Client: A tryptophan sits among phenylalanines in the helical part of this site. The target is a YqcC-like domain-containing protein from Gammaproteobacteria, and the binder is a nanobody.

Target sequence: MVAVLISQPVPTMTSPQNSQALAQAADCVLAVEQAMRDGGLWHTDVPTPAAMASRTPFCADTLAFTEWLQFIFVPRMRELIETGGPLPSASGIAVMAEAKLTGNSSAENLVIEVLAAFDRLVEREAG

Starting binder: QVQLVESGGGLVQAGDSLRLSCAASGRTSKILAMAWFRQAPGKEREFVAAIFMLFDGPYYADSVRGRFTISKDNAKNTVNLRMNSLKSEDTAIYYCAAATHFVDEPVEDESNYDYWGQGTQVTVSS

Consultant: Every complex here is a computed model, so each outcome is a prediction rather than a measurement. At the start, binder F55 in CDR2 lies against that tryptophan, target W68. Binder F52 and F102 meet target P57, while binder D104 and E108 pair with target K100 and R55. Each design is compared with the template, the best binder so far.

Client: What comes of D to N at position 104 with P to Y at position 106?

Consultant: Predicted affinity decreases sharply. In the template's CDR3, D104 forms a salt bridge with target K100, and P106 grazes target R55, T56 and P57. The design has no reliable pose, so lost charge and altered loop shape are only possible causes.

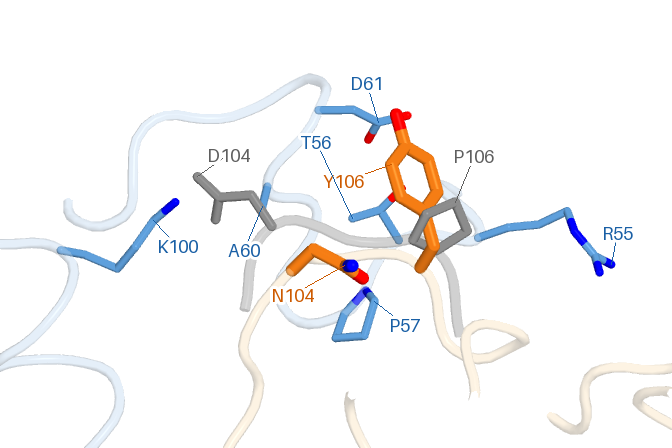
The edits at 104 and 106, laid onto the earlier pose near target P57 and K100, with old side chains gray, new ones orange and target residues blue. Here and below, any dashes link polar atoms that lie close in one sampled model; the text counts only contacts that most of the models share.

Client: And F to M at position 52?

Consultant: This design ranks higher and becomes the template. Both side chains rest on target P57 from CDR2, so the contacts don't explain the gain. Flexible methionine may simply fit the proline ring more comfortably.

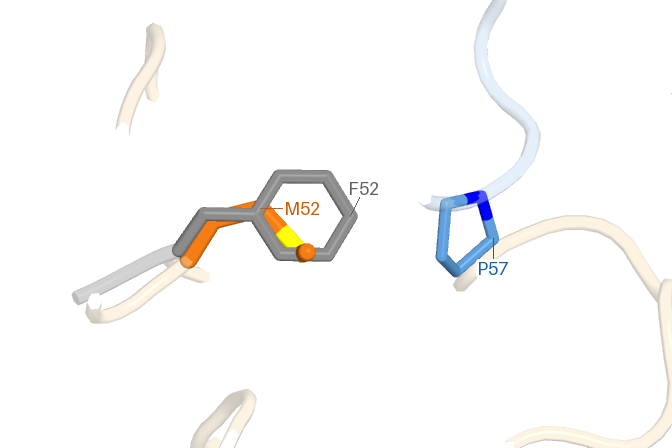
F to M at position 52, beside target P57.

Client: What about G to D at position 57 with F to V at position 102?

Consultant: The modelled interface improves, and both edits carry forward. Where glycine had no lasting contact, binder D57 forms a salt bridge with target R76, which binder D56 gives up. Position 102 moves from target P57 and F58 to the hydrophobic helix residues V95 and M96. Binder K72 gains a hydrogen bond to target S89 and binder V103 reaches target P57, though binder V107 loses its backbone bond to target R55. Either edit could be responsible.

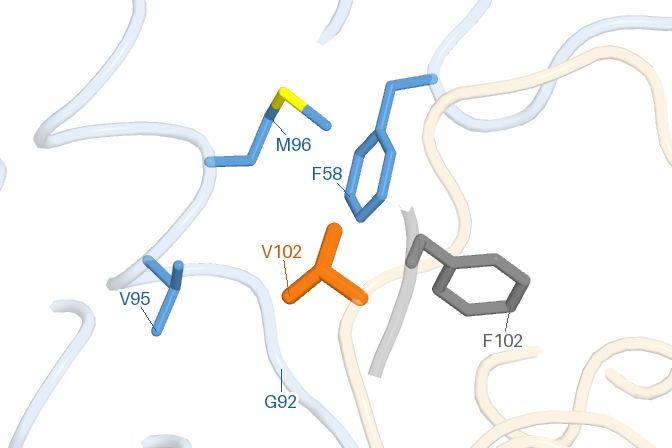
F to V at position 102, with the old binder laid onto the new pose, near target F58, V95 and M96.

Client: How about F to Y at position 55, D to L at position 57 and D to Q at position 104?

Consultant: They are predicted to weaken binding greatly. In the template, F55 nestles against target F73, R76 and M77, D57 pairs with target R76, and D104 only brushes target M96. Leucine cannot keep that salt bridge, but without a dependable pose the new contacts are unknown.

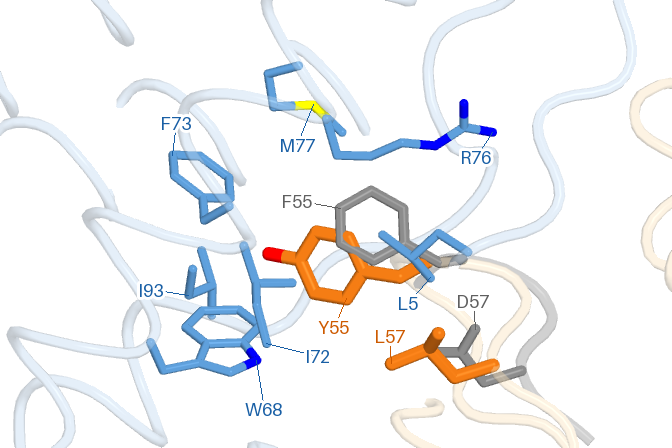
F to Y at position 55 and D to L at position 57, near target F73, R76 and M77.

Client: Suppose F to Y at position 55 comes with L to S at position 32?

Consultant: That ranks far lower. In CDR1, L32 lay against target S91 and G92, whereas serine holds no stable contact. Binder Y55 keeps target R76 and M77 but loses F73. Lost hydrophobic bulk or a hydroxyl in a greasy pocket could be the cost, and a new salt bridge from binder D62 to target R55 doesn't compensate.

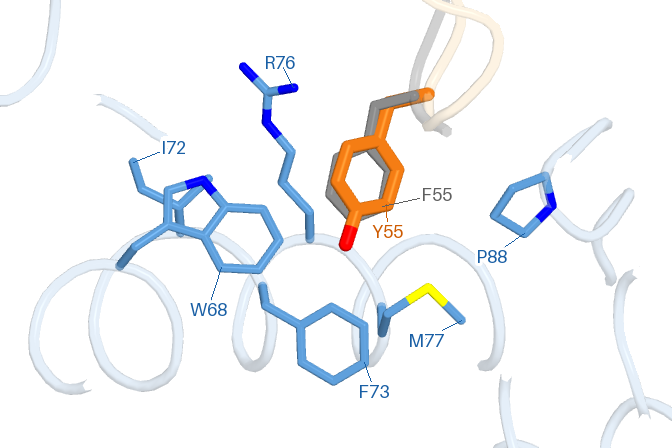
F to Y at position 55, among target W68, F73, R76 and M77.

Client: What do L to I at position 54 and D to N at position 57 do?

Consultant: Predicted affinity decreases. Binder I54 still sits against target W68, P88 and I93 and adds F73 and S91, but lacks leucine's backbone hydrogen bond to target A90. Neutral N57 merely skims target R76. The lost polar interactions may outweigh the extra packing.

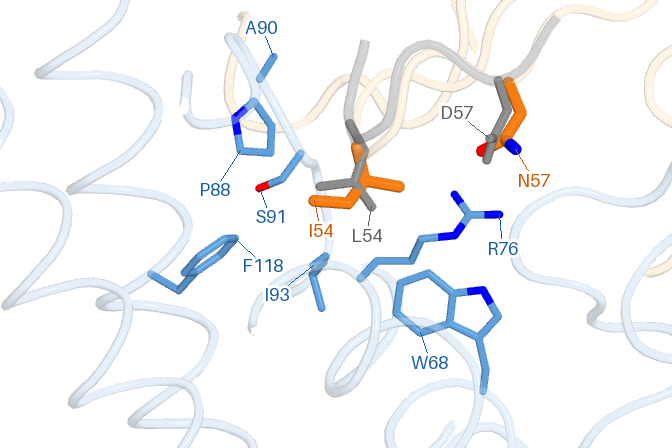
L to I at position 54 and D to N at position 57, near target W68, R76, P88 and A90.

Client: And M to K at position 52, L to I at position 54 and D to G at position 56?

Consultant: The modelled interface deteriorates badly. Binder K52 stays on target P57 and hydrogen-bonds to the backbone of target S54 and T56, but the pose shifts. Binder I54 again lacks the bond to target A90, and G56 loses a faint touch on target S89. Charge at a nonpolar contact, or a looser loop, may unsettle CDR2.

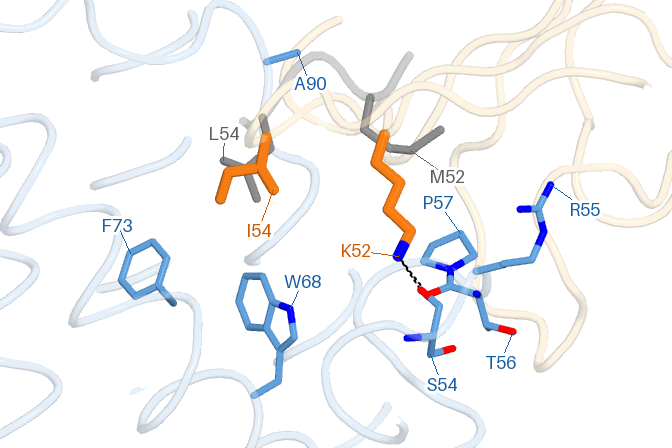
M to K at position 52 and L to I at position 54, near target S54, T56, P57 and W68.

Client: What of M to L at position 53, D to T at position 56 and D to Y at position 104?

Consultant: This design ranks far below the template. Binder M53 lay on target A90, its backbone bonded to target S89; leucine hardly reaches either. Binder T56 loses its light contact with S89, and binder K72 its hydrogen bond. Binder Y104 settles more fully on target M96, apparently too little to offset a looser hold on that loop.

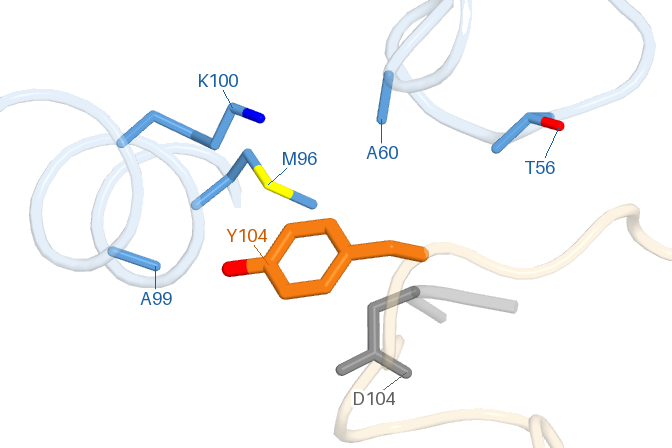
D to Y at position 104, near target M96, A99 and K100.

Client: How do K to S at position 30, F to L at position 55 and Y to F at position 59 fare?

Consultant: They are predicted to weaken binding. Position 30 stays out of steady contact, and either ring at 59 rests on target R55. Binder L55 keeps target R76 but trades F73 and M77 for W68. That suggests leucine fills the pocket less well, though the edit isn't isolated.

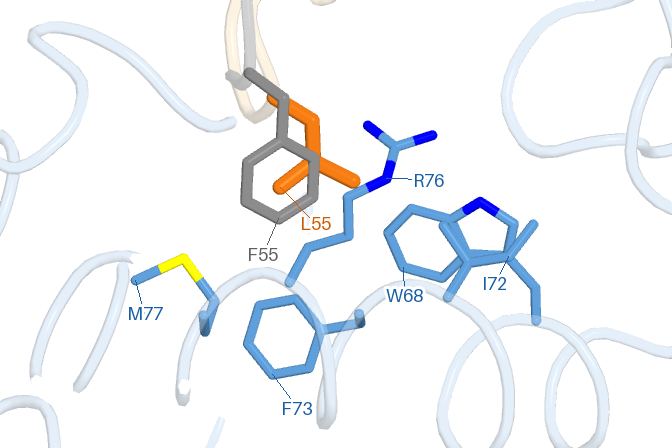
F to L at position 55, among target W68, F73, R76 and M77.

Client: Then F to Q at position 55, P to L at position 106 and V to W at position 107?

Consultant: Predicted affinity decreases steeply. Binder Q55 hydrogen-bonds to target W68 and meets I72, abandoning phenylalanine's partners. Binder L106 remains marginal, while W107 spreads from target P57 onto R55 and T56. Meanwhile binder M52 leaves target P57, L54 leaves target W68, and D57 cedes its salt bridge to D56. Polarity in the pocket and CDR3 bulk are both plausible causes.

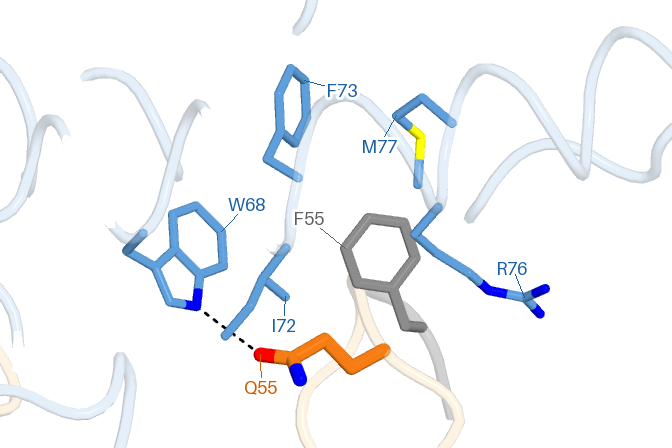
F to Q at position 55, near target W68, I72 and F73.

Client: What about L to R at position 54?

Consultant: It ranks far lower. Leucine sat against target W68, P88 and I93; arginine keeps only W68, adds F58 and loses the backbone bond to target A90. The pose moves, and binder M53 comes off A90. This lone edit suggests the hydrophobic hollow accommodates a long, charged side chain poorly.

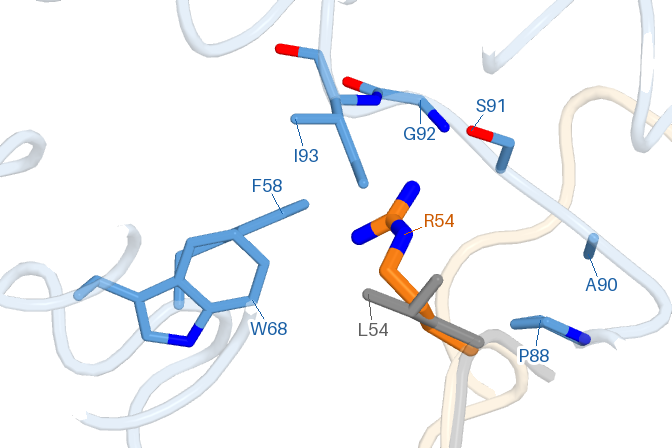
L to R at position 54, near target F58, W68, P88 and I93.

Client: And S to A at position 29, D to Y at position 57 and V to T at position 102?

Consultant: The modelled interface deteriorates. Binder A29 meets target E123 more fully than serine, and T102 keeps target V95 and M96, but Y57 loses hold of target R76. The missing salt bridge is a likely cost, as is perhaps threonine's hydroxyl on a nonpolar patch.

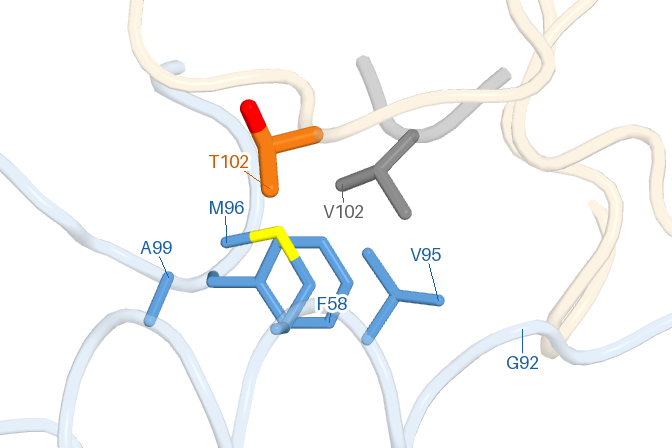
V to T at position 102, beside target V95, M96 and A99.

Client: What follows from M to N at position 53 with V to L at position 107?

Consultant: The pair is predicted to weaken binding. Binder L107 rests on target P57 as valine did. Binder N53, however, only grazes the target loop, without methionine's packing on A90 or backbone bond to S89, making it the likelier cause.

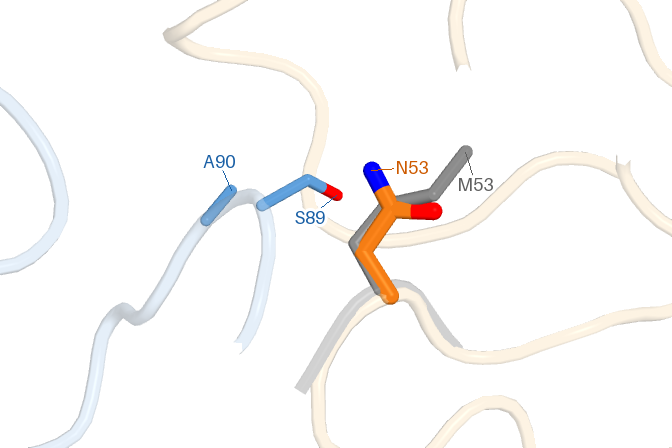
M to N at position 53, beside target S89 and A90.

Client: And M to L at position 53 with Y to W at position 59?

Consultant: That design ranks lower. Binder L53 retains target A90 but loses the backbone bond to target S89. Binder W59 extends from target R55 onto S54, yet the broader contact brings no net benefit.

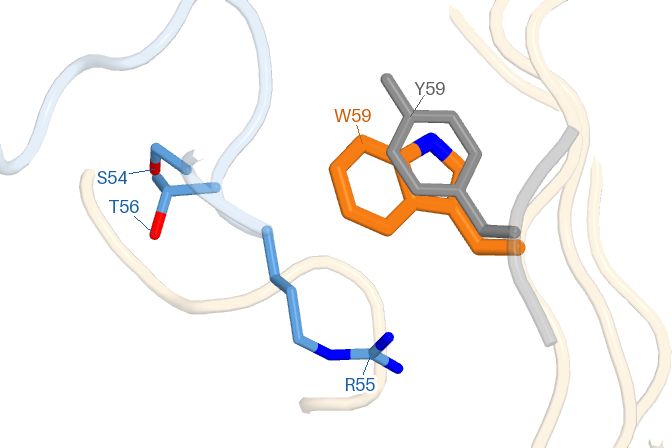
Y to W at position 59, near target S54, R55 and T56.

Client: How does S to R at position 29 do?

Consultant: Predicted affinity is essentially unchanged, so the template stays. Serine lightly touched target A90 and E123; arginine lies against target G127 without forming a salt bridge to E123.

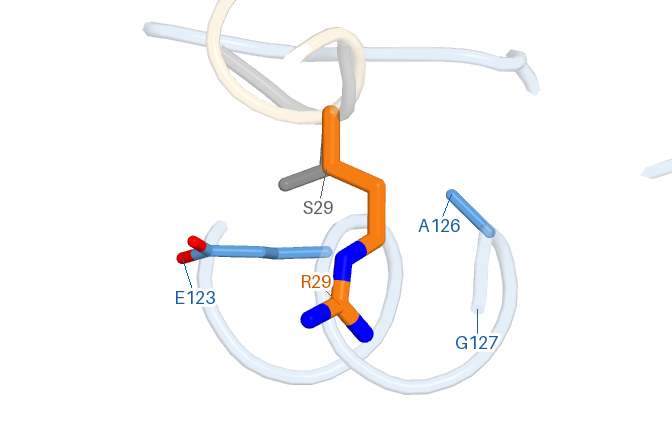
S to R at position 29, near target E123, A126 and G127.

Client: What about I to V at position 31, L to I at position 32 and N to L at position 112?

Consultant: Predicted affinity increases, and all three edits are kept. Binder V31 stays peripheral. Where leucine met target S91 and G92, binder I32 spans P57, F58, G92 and M96. In CDR3, L112 reaches target P57, whereas asparagine had no stable partner. Binder L54 exchanges target I93 for F118, V102 adds target A99, and V103 leaves target P57. Fuller hydrophobic cover around that proline may explain the gain, but no edit can claim it alone.

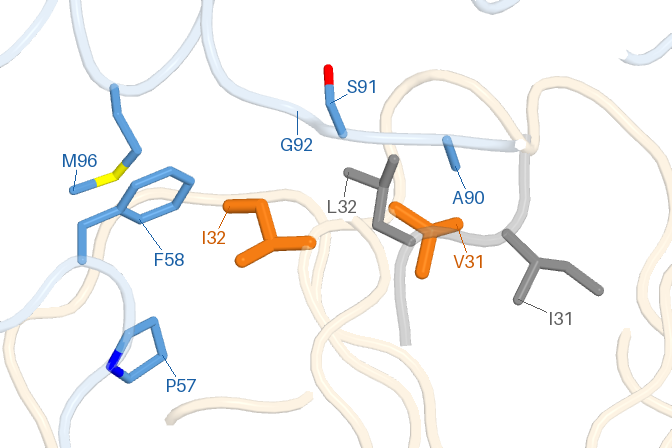
I to V at position 31 and L to I at position 32, near target P57, F58, G92 and M96.

Client: Which design is best overall?

Consultant: That one, which ranks far above the start and has a confidently modelled interface. Its edits leave V31, I32, M52, D57, V102 and L112.

Final binder: QVQLVESGGGLVQAGDSLRLSCAASGRTSKVIAMAWFRQAPGKEREFVAAIMMLFDDPYYADSVRGRFTISKDNAKNTVNLRMNSLKSEDTAIYYCAAATHVVDEPVEDESLYDYWGQGTQVTVSS

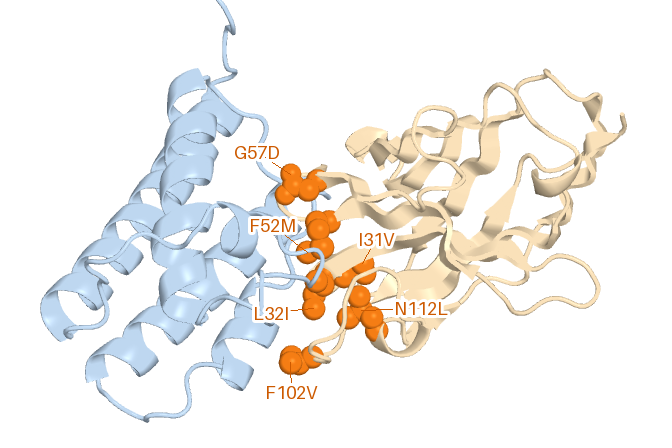
The whole final complex, with the target pale blue, the binder pale orange and side chains that differ from the start as orange spheres.

Client: So what does this target want from a binder?

Consultant: The predictions favor hydrophobic packing edged by complementary charge. In CDR2, they favor leucine at 54 against target W68 and P88, phenylalanine at 55 against target F73 and M77, and methionine at 53 on target A90. Nonpolar binder I32, M52, V107 and L112 surround target P57, and binder V102 suits target V95 and M96. Acidic side chains at binder positions 57, 104 and 108 pair with target R76, K100 and R55, respectively.

The predictions disfavor arginine at 54, and designs that replace binder M53, L54 or F55, remove the charge at 57, or put lysine at 52 or serine at 32. Most of those edits come in groups, so the firmest lessons are methionine over phenylalanine at 52 and leucine over arginine at 54.